Scientist: The target is the YbjN domain-containing protein from [Ruminococcus] lactaris.

Target sequence: MANMTAKMVSAYLTADDFQHTLLGEEEDVIETGMGGLDNIDHLGLYLFFDEDGNYVHIRTKEYVKIPENLKEKIYPVINELNLNFRWCTFVINTDNELIVKMDAILDMDTCGEECKELIYRTVGICDEAYPTIMKALWA

Starting minibinder sequence: GVIFTLSPEAMALLRQFVDLDAYDMPNGRMSLEDFKAIRAELEAKAKDPSLSEEEIGDAKVGLNILAGLASKVRRELAASGQSLDDQ

Co-folded model of the target and the binder:
Amino acid sequence: MANMTAKMVSAYLTADDFQHTLLGEEEDVIETGMGGLDNIDHLGLYLFFDEDGNYVHIRTKEYVKIPENLKEKIYPVINELNLNFRWCTFVINTDNELIVKMDAILDMDTCGEECKELIYRTVGICDEAYPTIMKALWA
Amino acid sequence: GVIFTLSPEAMALLRQFVDLDAYDMPNGRMSLEDFKAIRAELEAKAKDPSLSEEEIGDAKVGLNILAGLASKVRRELAASGQSLDDQ
């Protein structure tokens, strides 16, 4: 059974010629991404829709892997990124991957446009933050 | 005039919710006037309390399809220095 909000967002993206894939047994996950960024070749995202269709959780797919020995060095940088960027949260997960994520409330009448805007904001923030992260890890 | 060119996929989706045979859309080309008429029809359905939840939901899917088409056209017009809002 398809998630109605995910269906609406997928219909919007299809009509916009924005590449994506509707996934999951409940068709409640959208996998998408953007290329041609200033600092990153391509960035993947997942959009997870709740059962009631009122909320979306967006997170990066394979953004930056953090070596274990550099985690202490990067934590202060992550705190500064969270201080300076709105909309998204930067965190290191249990697999030492730096994740950028957000949650939003959706209006079903406009959810396609809202989700495309959120995709662009997430990708833009990841792309803009990328040089700072790379400098902190490898400079 | 502004023309919306619908991919086959977008056409198939929209056809589930709108009788597109009522409009003159050769080769999937939709005029701005027809776009506005279809949008008004779907907006009225989305607000109609006499319709079922399913019918209202279908109208909202249709509205999201139209919003996606408009997004595509805005991007194309911006590449040529024009704006959909000027139409």
């Amino acid at each position: 059974m398809a998630n109605m909000t995910a269906k609406m967002v997928s219909a919007y993206l299809t009509a916009d010629d924005f590449q994506h894939t509707l996934l999951g047994e409940e068709e409640d996950v959208i996998e998408t991404g953007m290329g041609g960024l200033d600092n990153i070749d391509h960035l993947g995202l997942y959009l997870f829709f709740d059962e009631d269709g009122n909320y979306v959780h967006i997170r990066t797919k394979e953004y930056v892997k953090i070596p274990e020995n550099l985690k202490e060095k990067i934590y202060p940088v992550i705190n500064e990124l969270n201080l300076n960027f709105r909309w998204c949260t930067f965190v290191i997960n249990t697999d030492n991957e730096l994740i950028v994520k957000m949650d939003a409330i959706l209006d079903m009448d406009t959810c396609g446009e809202e989700c495309k805007e959120l995709i662009y904001r997430t990708v833009g923030i990841c792309d803009e933050a990328y040089p700072t992260i790379m400098k902190a890890l490898w400079a | 005039g502004v023309i919306f060119t619908l991919s086959p996929e977008a056409m198939a989706l929209l056809r589930q919710f709108v009788d597109l045979d009522a409009y003159d859309m050769p080769n999937g080309r939709m005029s701005l006037e027809d776009f506005k008429a279809i949008r008004a029809e779907l907006e009225a359905k989305a607000k109609d309390p006499s319709l079922s939840e399913e019918e209202i939901g279908d109208a909202k899917v249709g509205l999201n399809i139209l919003a996606g088409l408009a997004s595509k056209v805005r991007r194309e017009l911006a590449a040529s220095g024009q704006s959909l809002d000027d139409q």

Colleague: All structures and binding outcomes here are predictions from modeled complexes, not measurements.

Scientist: What do the binder mutations L69D and R75H do?

Colleague: They are predicted to be severely damaging, so the starting design stays. There, on binder helix 3, L69 rests against target A15, while R75 forms a salt bridge and a hydrogen bond with target D16. The mutant cannot be placed reliably, so losing these contacts is only a plausible cause.

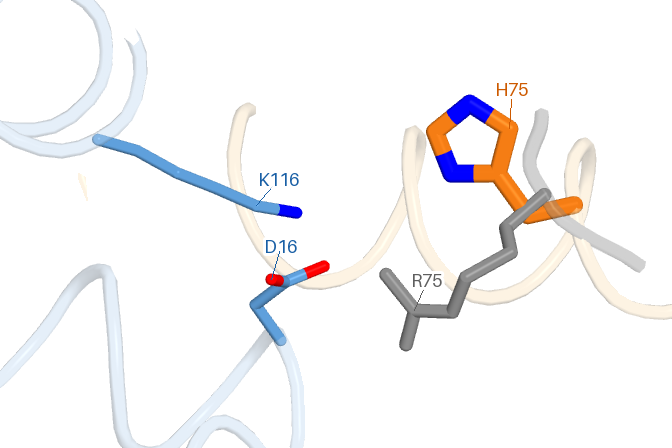
R75H is overlaid on the starting pose near target D16 and K116, with the old side chain gray, the new one orange and target residues blue. Each close-up shows one of several predicted models, with close polar atoms joined by dashes; a bond that most other predictions lack is treated as absent in the text.

Scientist: What about G57M with K60R?

Colleague: This pair is predicted to improve binding and becomes the current lead. On helix 3, glycine only grazes target M8, whereas methionine reaches target M108, plausibly adding hydrophobic contact. Arginine keeps lysine's salt bridge to target D109 but loses its packing on M8.

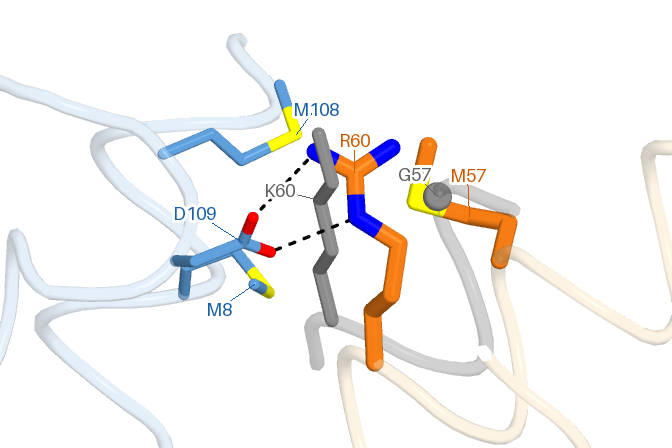
K60R and G57M are shown with target M8, M108 and D109.

Scientist: And V61I with N64Q?

Colleague: The mutant outperforms in silico and takes over as the current lead. Isoleucine extends valine's packing from target M8 to M4 and K7 as well. The longer amide at binder position 64 trades a hydrogen bond to the backbone of target M8 for bonds to those of D109 and G112. Extra reach may help at either position.

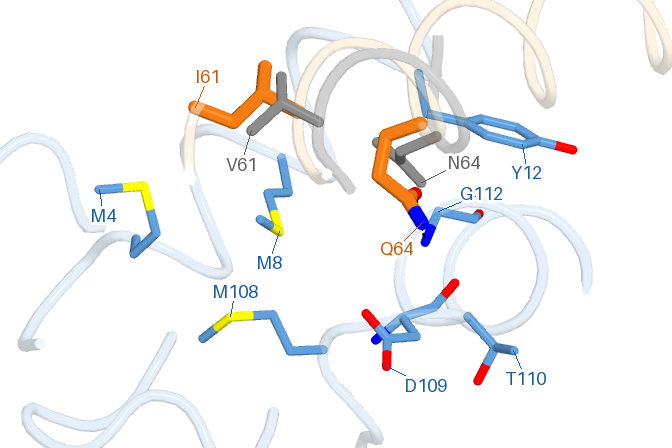
N64Q and V61I appear among target residues including M4, M8, D109 and G112.

Scientist: How do A10I and R75H fare?

Colleague: They are computed to be unfavorable. On helix 1, isoleucine packs against target T14 and A15, which alanine only brushes. However, the shorter, mostly neutral histidine loses arginine's bonds to target D16, which probably outweighs that gain.

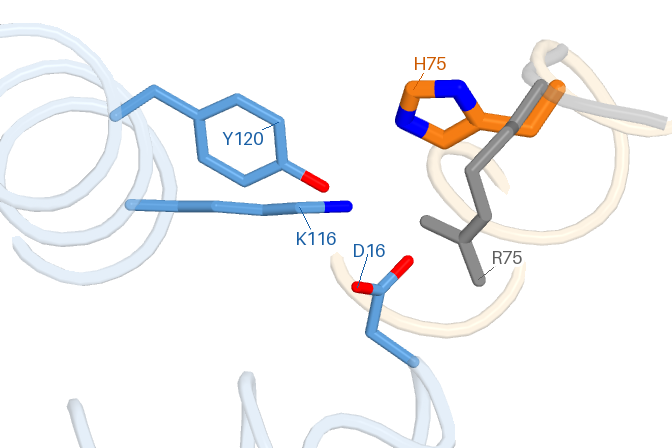
R75H is shown with target D16, K116 and Y120.

Scientist: What does D21E do?

Colleague: It is predicted to be tolerated, leaving the current lead in place. Neither acid at this binder loop position makes lasting contact with the target.

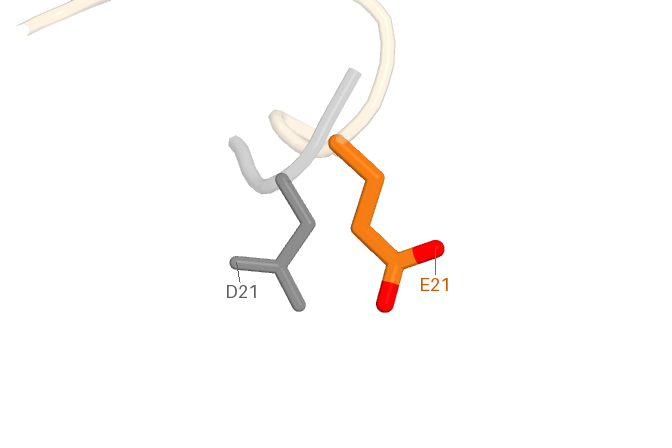
D21E is shown with no target residue close enough to draw.

Scientist: And K72R with R75K?

Colleague: These are predicted to diminish binding sharply. Binder residue 72 loses its packing and salt bridge with target D17. Lysine at 75 still pairs with target D16 but drops the hydrogen bond to its backbone. Both mutations preserve charge, so side-chain geometry seems to matter too.

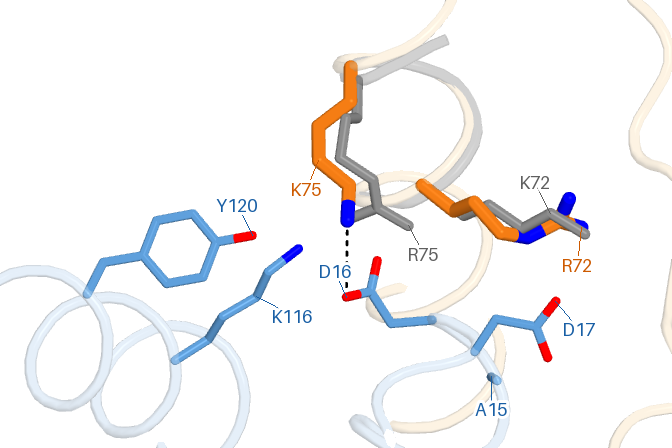
K72R and R75K appear near target A15, D16, D17 and K116.

Scientist: What happens on reverting with M57G and R60K?

Colleague: The reversal is computed to be neutral, and the current lead keeps M57 and R60. Packing on target M4 and M108 fades, as does the salt bridge to D109. The contacts don't explain why this costs so little, though the pair may matter less once the binder has I61 and Q64.

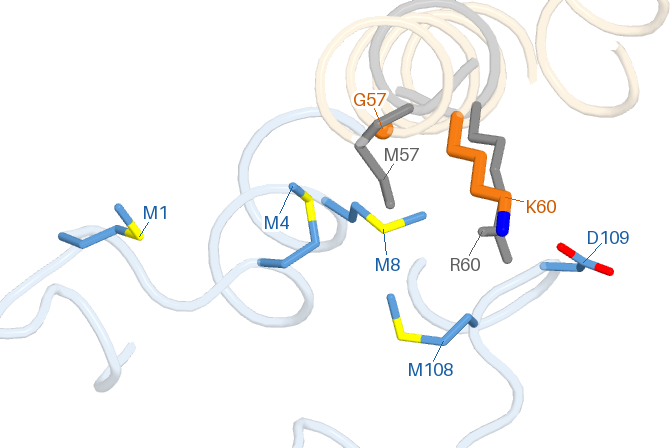
M57G and R60K are drawn with target M4, M8, M108 and D109.

Scientist: How about L13K with G68L?

Colleague: That mutant underperforms badly in silico. On helix 1, lysine retains leucine's contacts with target A11 and T14. On helix 3, leucine presses on target Y12, A15 and D16, which glycine scarcely meets. Its bulk may displace the helix, since binder Q64 loses contacts with target M8 and D109, but the new charge could also contribute.

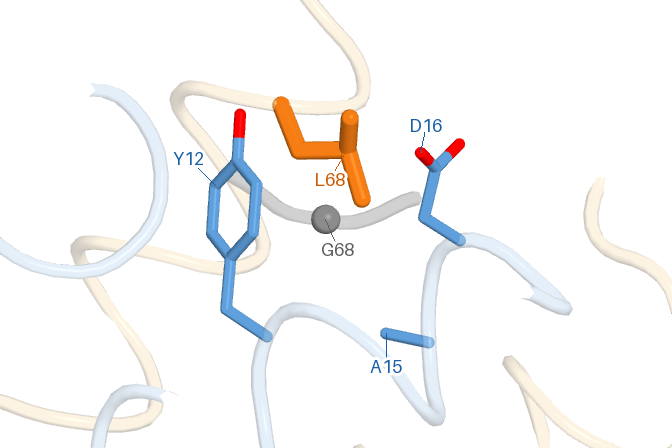
G68L is shown beside target Y12, A15 and D16.

Scientist: And E41K with I61V?

Colleague: They are predicted to impair binding greatly. Valine keeps target M8 but gives up M4 and K7, while binder position 41, on helix 2, has no stable target contact either way. Lost packing is the likelier cause, although the charge reversal may act indirectly.

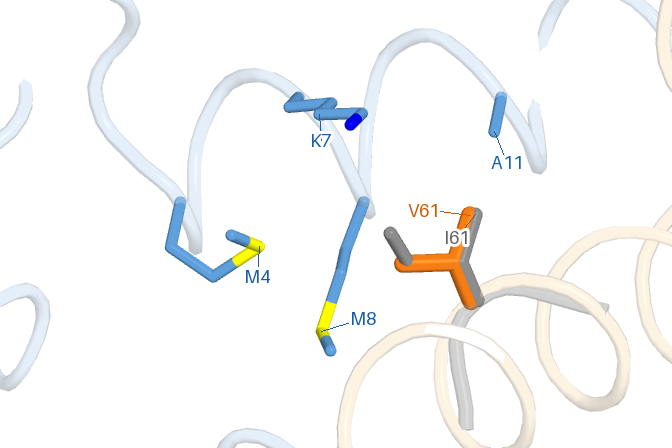
I61V appears with target M4, K7, M8 and A11.

Scientist: What comes of E9F and L69R?

Colleague: The pair is computed to be highly unfavorable. On helix 1, phenylalanine touches target T14 as glutamate does. Arginine gains a hydrogen bond to the backbone of target A15 and a salt bridge to D17, but binder S7 and K72 each lose a contact with that aspartate. The new bonds may come at the expense of existing ones.

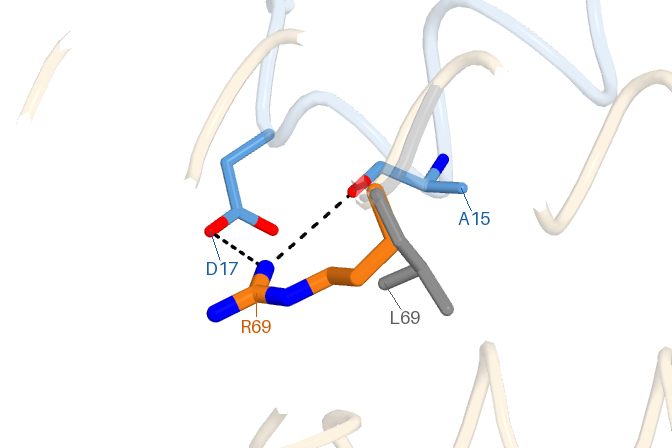
L69R is drawn with target A15 and D17.

Scientist: What about I65A with S71E?

Colleague: Predicted binding hardly changes, so neither is kept. Alanine, like isoleucine, rests on target A11. Glutamate exchanges serine's hydrogen bonds to target Y12, D16 and K116 for packing on the first two and a salt bridge with the lysine, perhaps an even trade.

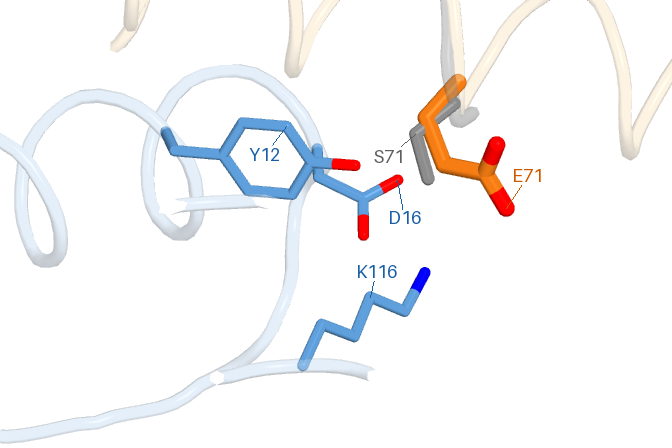
S71E is shown with target Y12, D16 and K116.

Scientist: And L13Q with A67Y?

Colleague: These are predicted to be tolerated, without displacing the current lead. Glutamine keeps contact with target A11 but loses T14, and tyrosine lies against target Y12 as alanine does. Both binder positions seem to allow some variety.

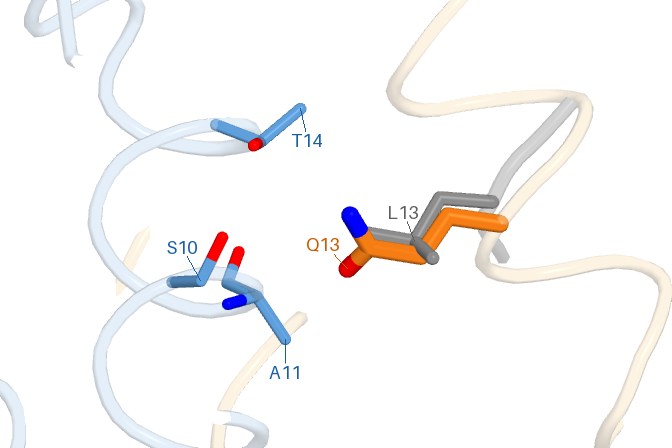
L13Q appears near target S10, A11 and T14.

Scientist: How do Q64L and K72R do?

Colleague: Together they are predicted to be very damaging. Leucine packs on target M8 and Y12, but its side chain cannot make glutamine's hydrogen bonds to the target backbone. Arginine again lacks lysine's salt bridge to target D17, so either loss could be responsible.

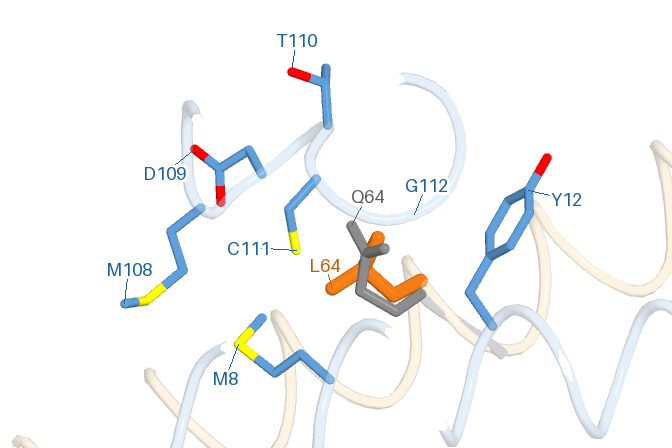
Q64L is drawn among target residues including M8, Y12, D109 and G112.

Scientist: And Q64Y with S71Q?

Colleague: This mutant underperforms by a wide margin in silico. Its placement is too uncertain to assign contacts. Binder Q64 and S71 both hydrogen-bond to the target in the current lead, and the replacements may not fit that arrangement.

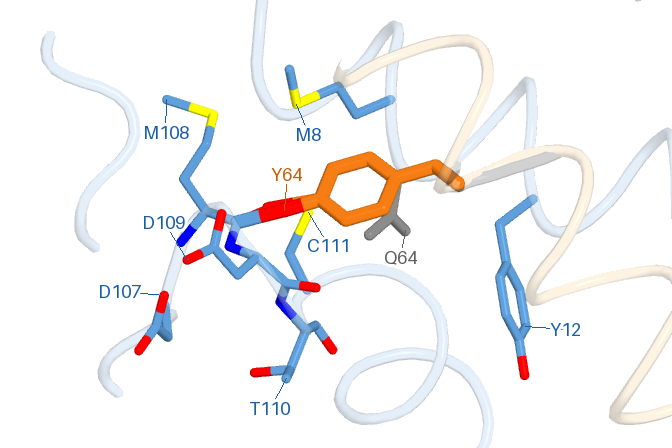
Q64Y is shown near target M8, Y12, M108 and D109.

Scientist: What does V73A do?

Colleague: It is predicted to boost binding and joins the current lead. Neither valine nor alanine at this helix 3 position steadily touches the target, so the contacts don't explain the gain.

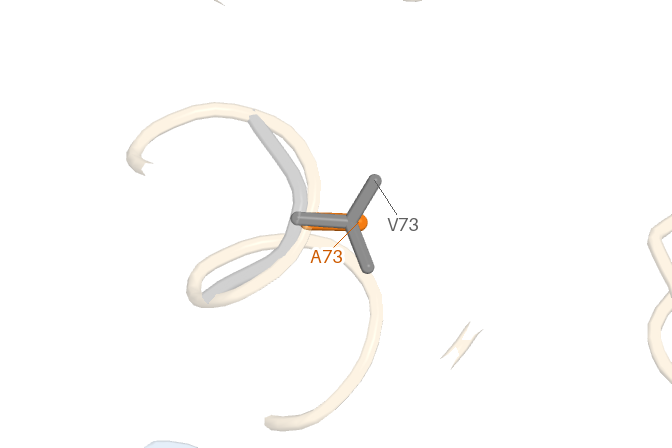
V73A appears with no target residue near enough to draw.

Scientist: And L69E?

Colleague: That single mutation is predicted to impair binding severely. Glutamate still lies against target A15, but binder S7 loses its hydrogen bond to target D17. A charged group probably suits this nonpolar contact poorly, and the neighboring target acids may repel it.

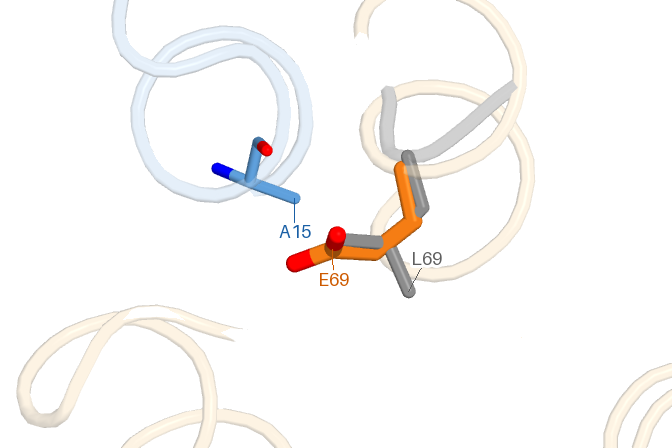
L69E is shown beside target A15.

Scientist: What about R60K alone?

Colleague: It performs about equally in silico, and R60 stays. Lysine preserves the salt bridge with target D109, so arginine's additional packing on target M108 appears dispensable.

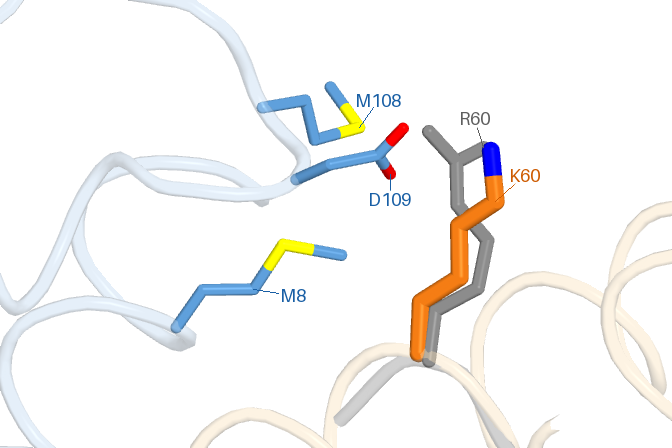
R60K is drawn with target M8, M108 and D109.

Scientist: How do A67L and R75Y fare?

Colleague: They are predicted to diminish binding. Leucine maintains alanine's contact with target Y12, but tyrosine loses arginine's hold on target D16. Binder L13 also leaves target A11 and T14 while new contacts form around target D109, suggesting that the binder shifts.

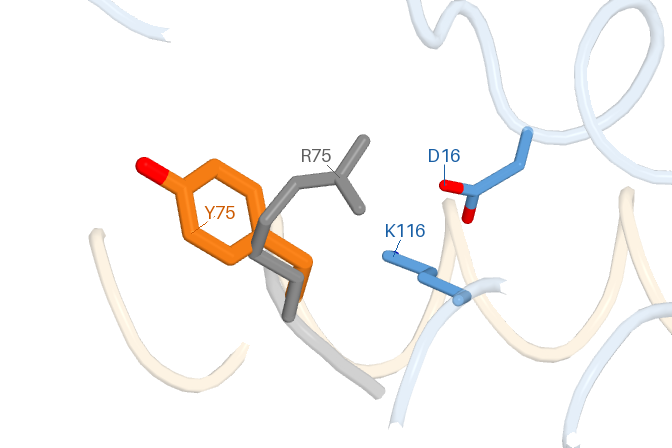
R75Y appears with target D16 and K116.

Scientist: And L69W with S71H?

Colleague: The combination is computed to be strongly unfavorable. Tryptophan only skims target A15, where leucine packs, and histidine keeps serine's hydrogen bond to target D16 but not those to Y12 and K116. One or both rings may be too bulky to settle here.

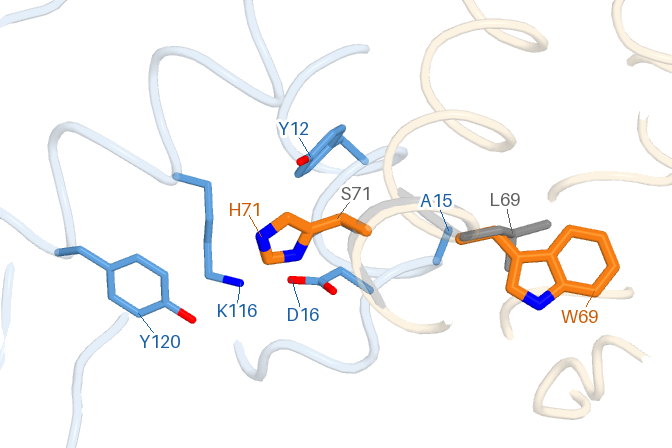
S71H and L69W are shown with target Y12, A15, D16 and K116.

Scientist: Which design is best overall?

Colleague: The one carrying G57M, K60R, V61I, N64Q and V73A. It far outperforms the start in silico, and its interface is modeled with confidence.

Final sequence: GVIFTLSPEAMALLRQFVDLDAYDMPNGRMSLEDFKAIRAELEAKAKDPSLSEEEIMDARIGLQILAGLASKARRELAASGQSLDDQ

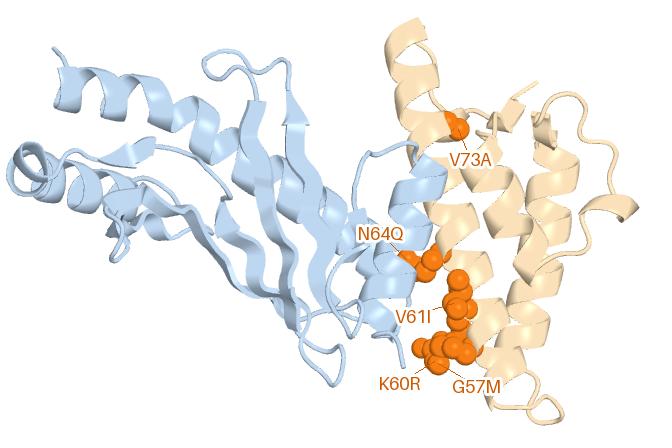
The final complex shows the target in pale blue and the binder in pale orange, with side chains that differ from the start as orange spheres.

Scientist: What does this target want from a binder?

Colleague: The predictions favor an interface carried by binder helix 3. Isoleucine at 61 covers target M4, K7 and M8, glutamine at 64 bonds to the target backbone at D109 and G112, and leucine at 69 sits on target A15. Lysine at 72 and arginine at 75 pair with target D17 and D16, respectively. Alanine is favored at 73 for unclear reasons, while binder positions 57, 60, 65 and 67 look more forgiving, and 71 accepts serine or glutamate.

The predictions argue against charge or a large ring at binder position 69, bulk at 68, shortening I61, or replacing Q64, K72 or R75, even with similar residues. Of these, only glutamate at 69 is assessed alone, so the other warnings are inferences from paired mutations.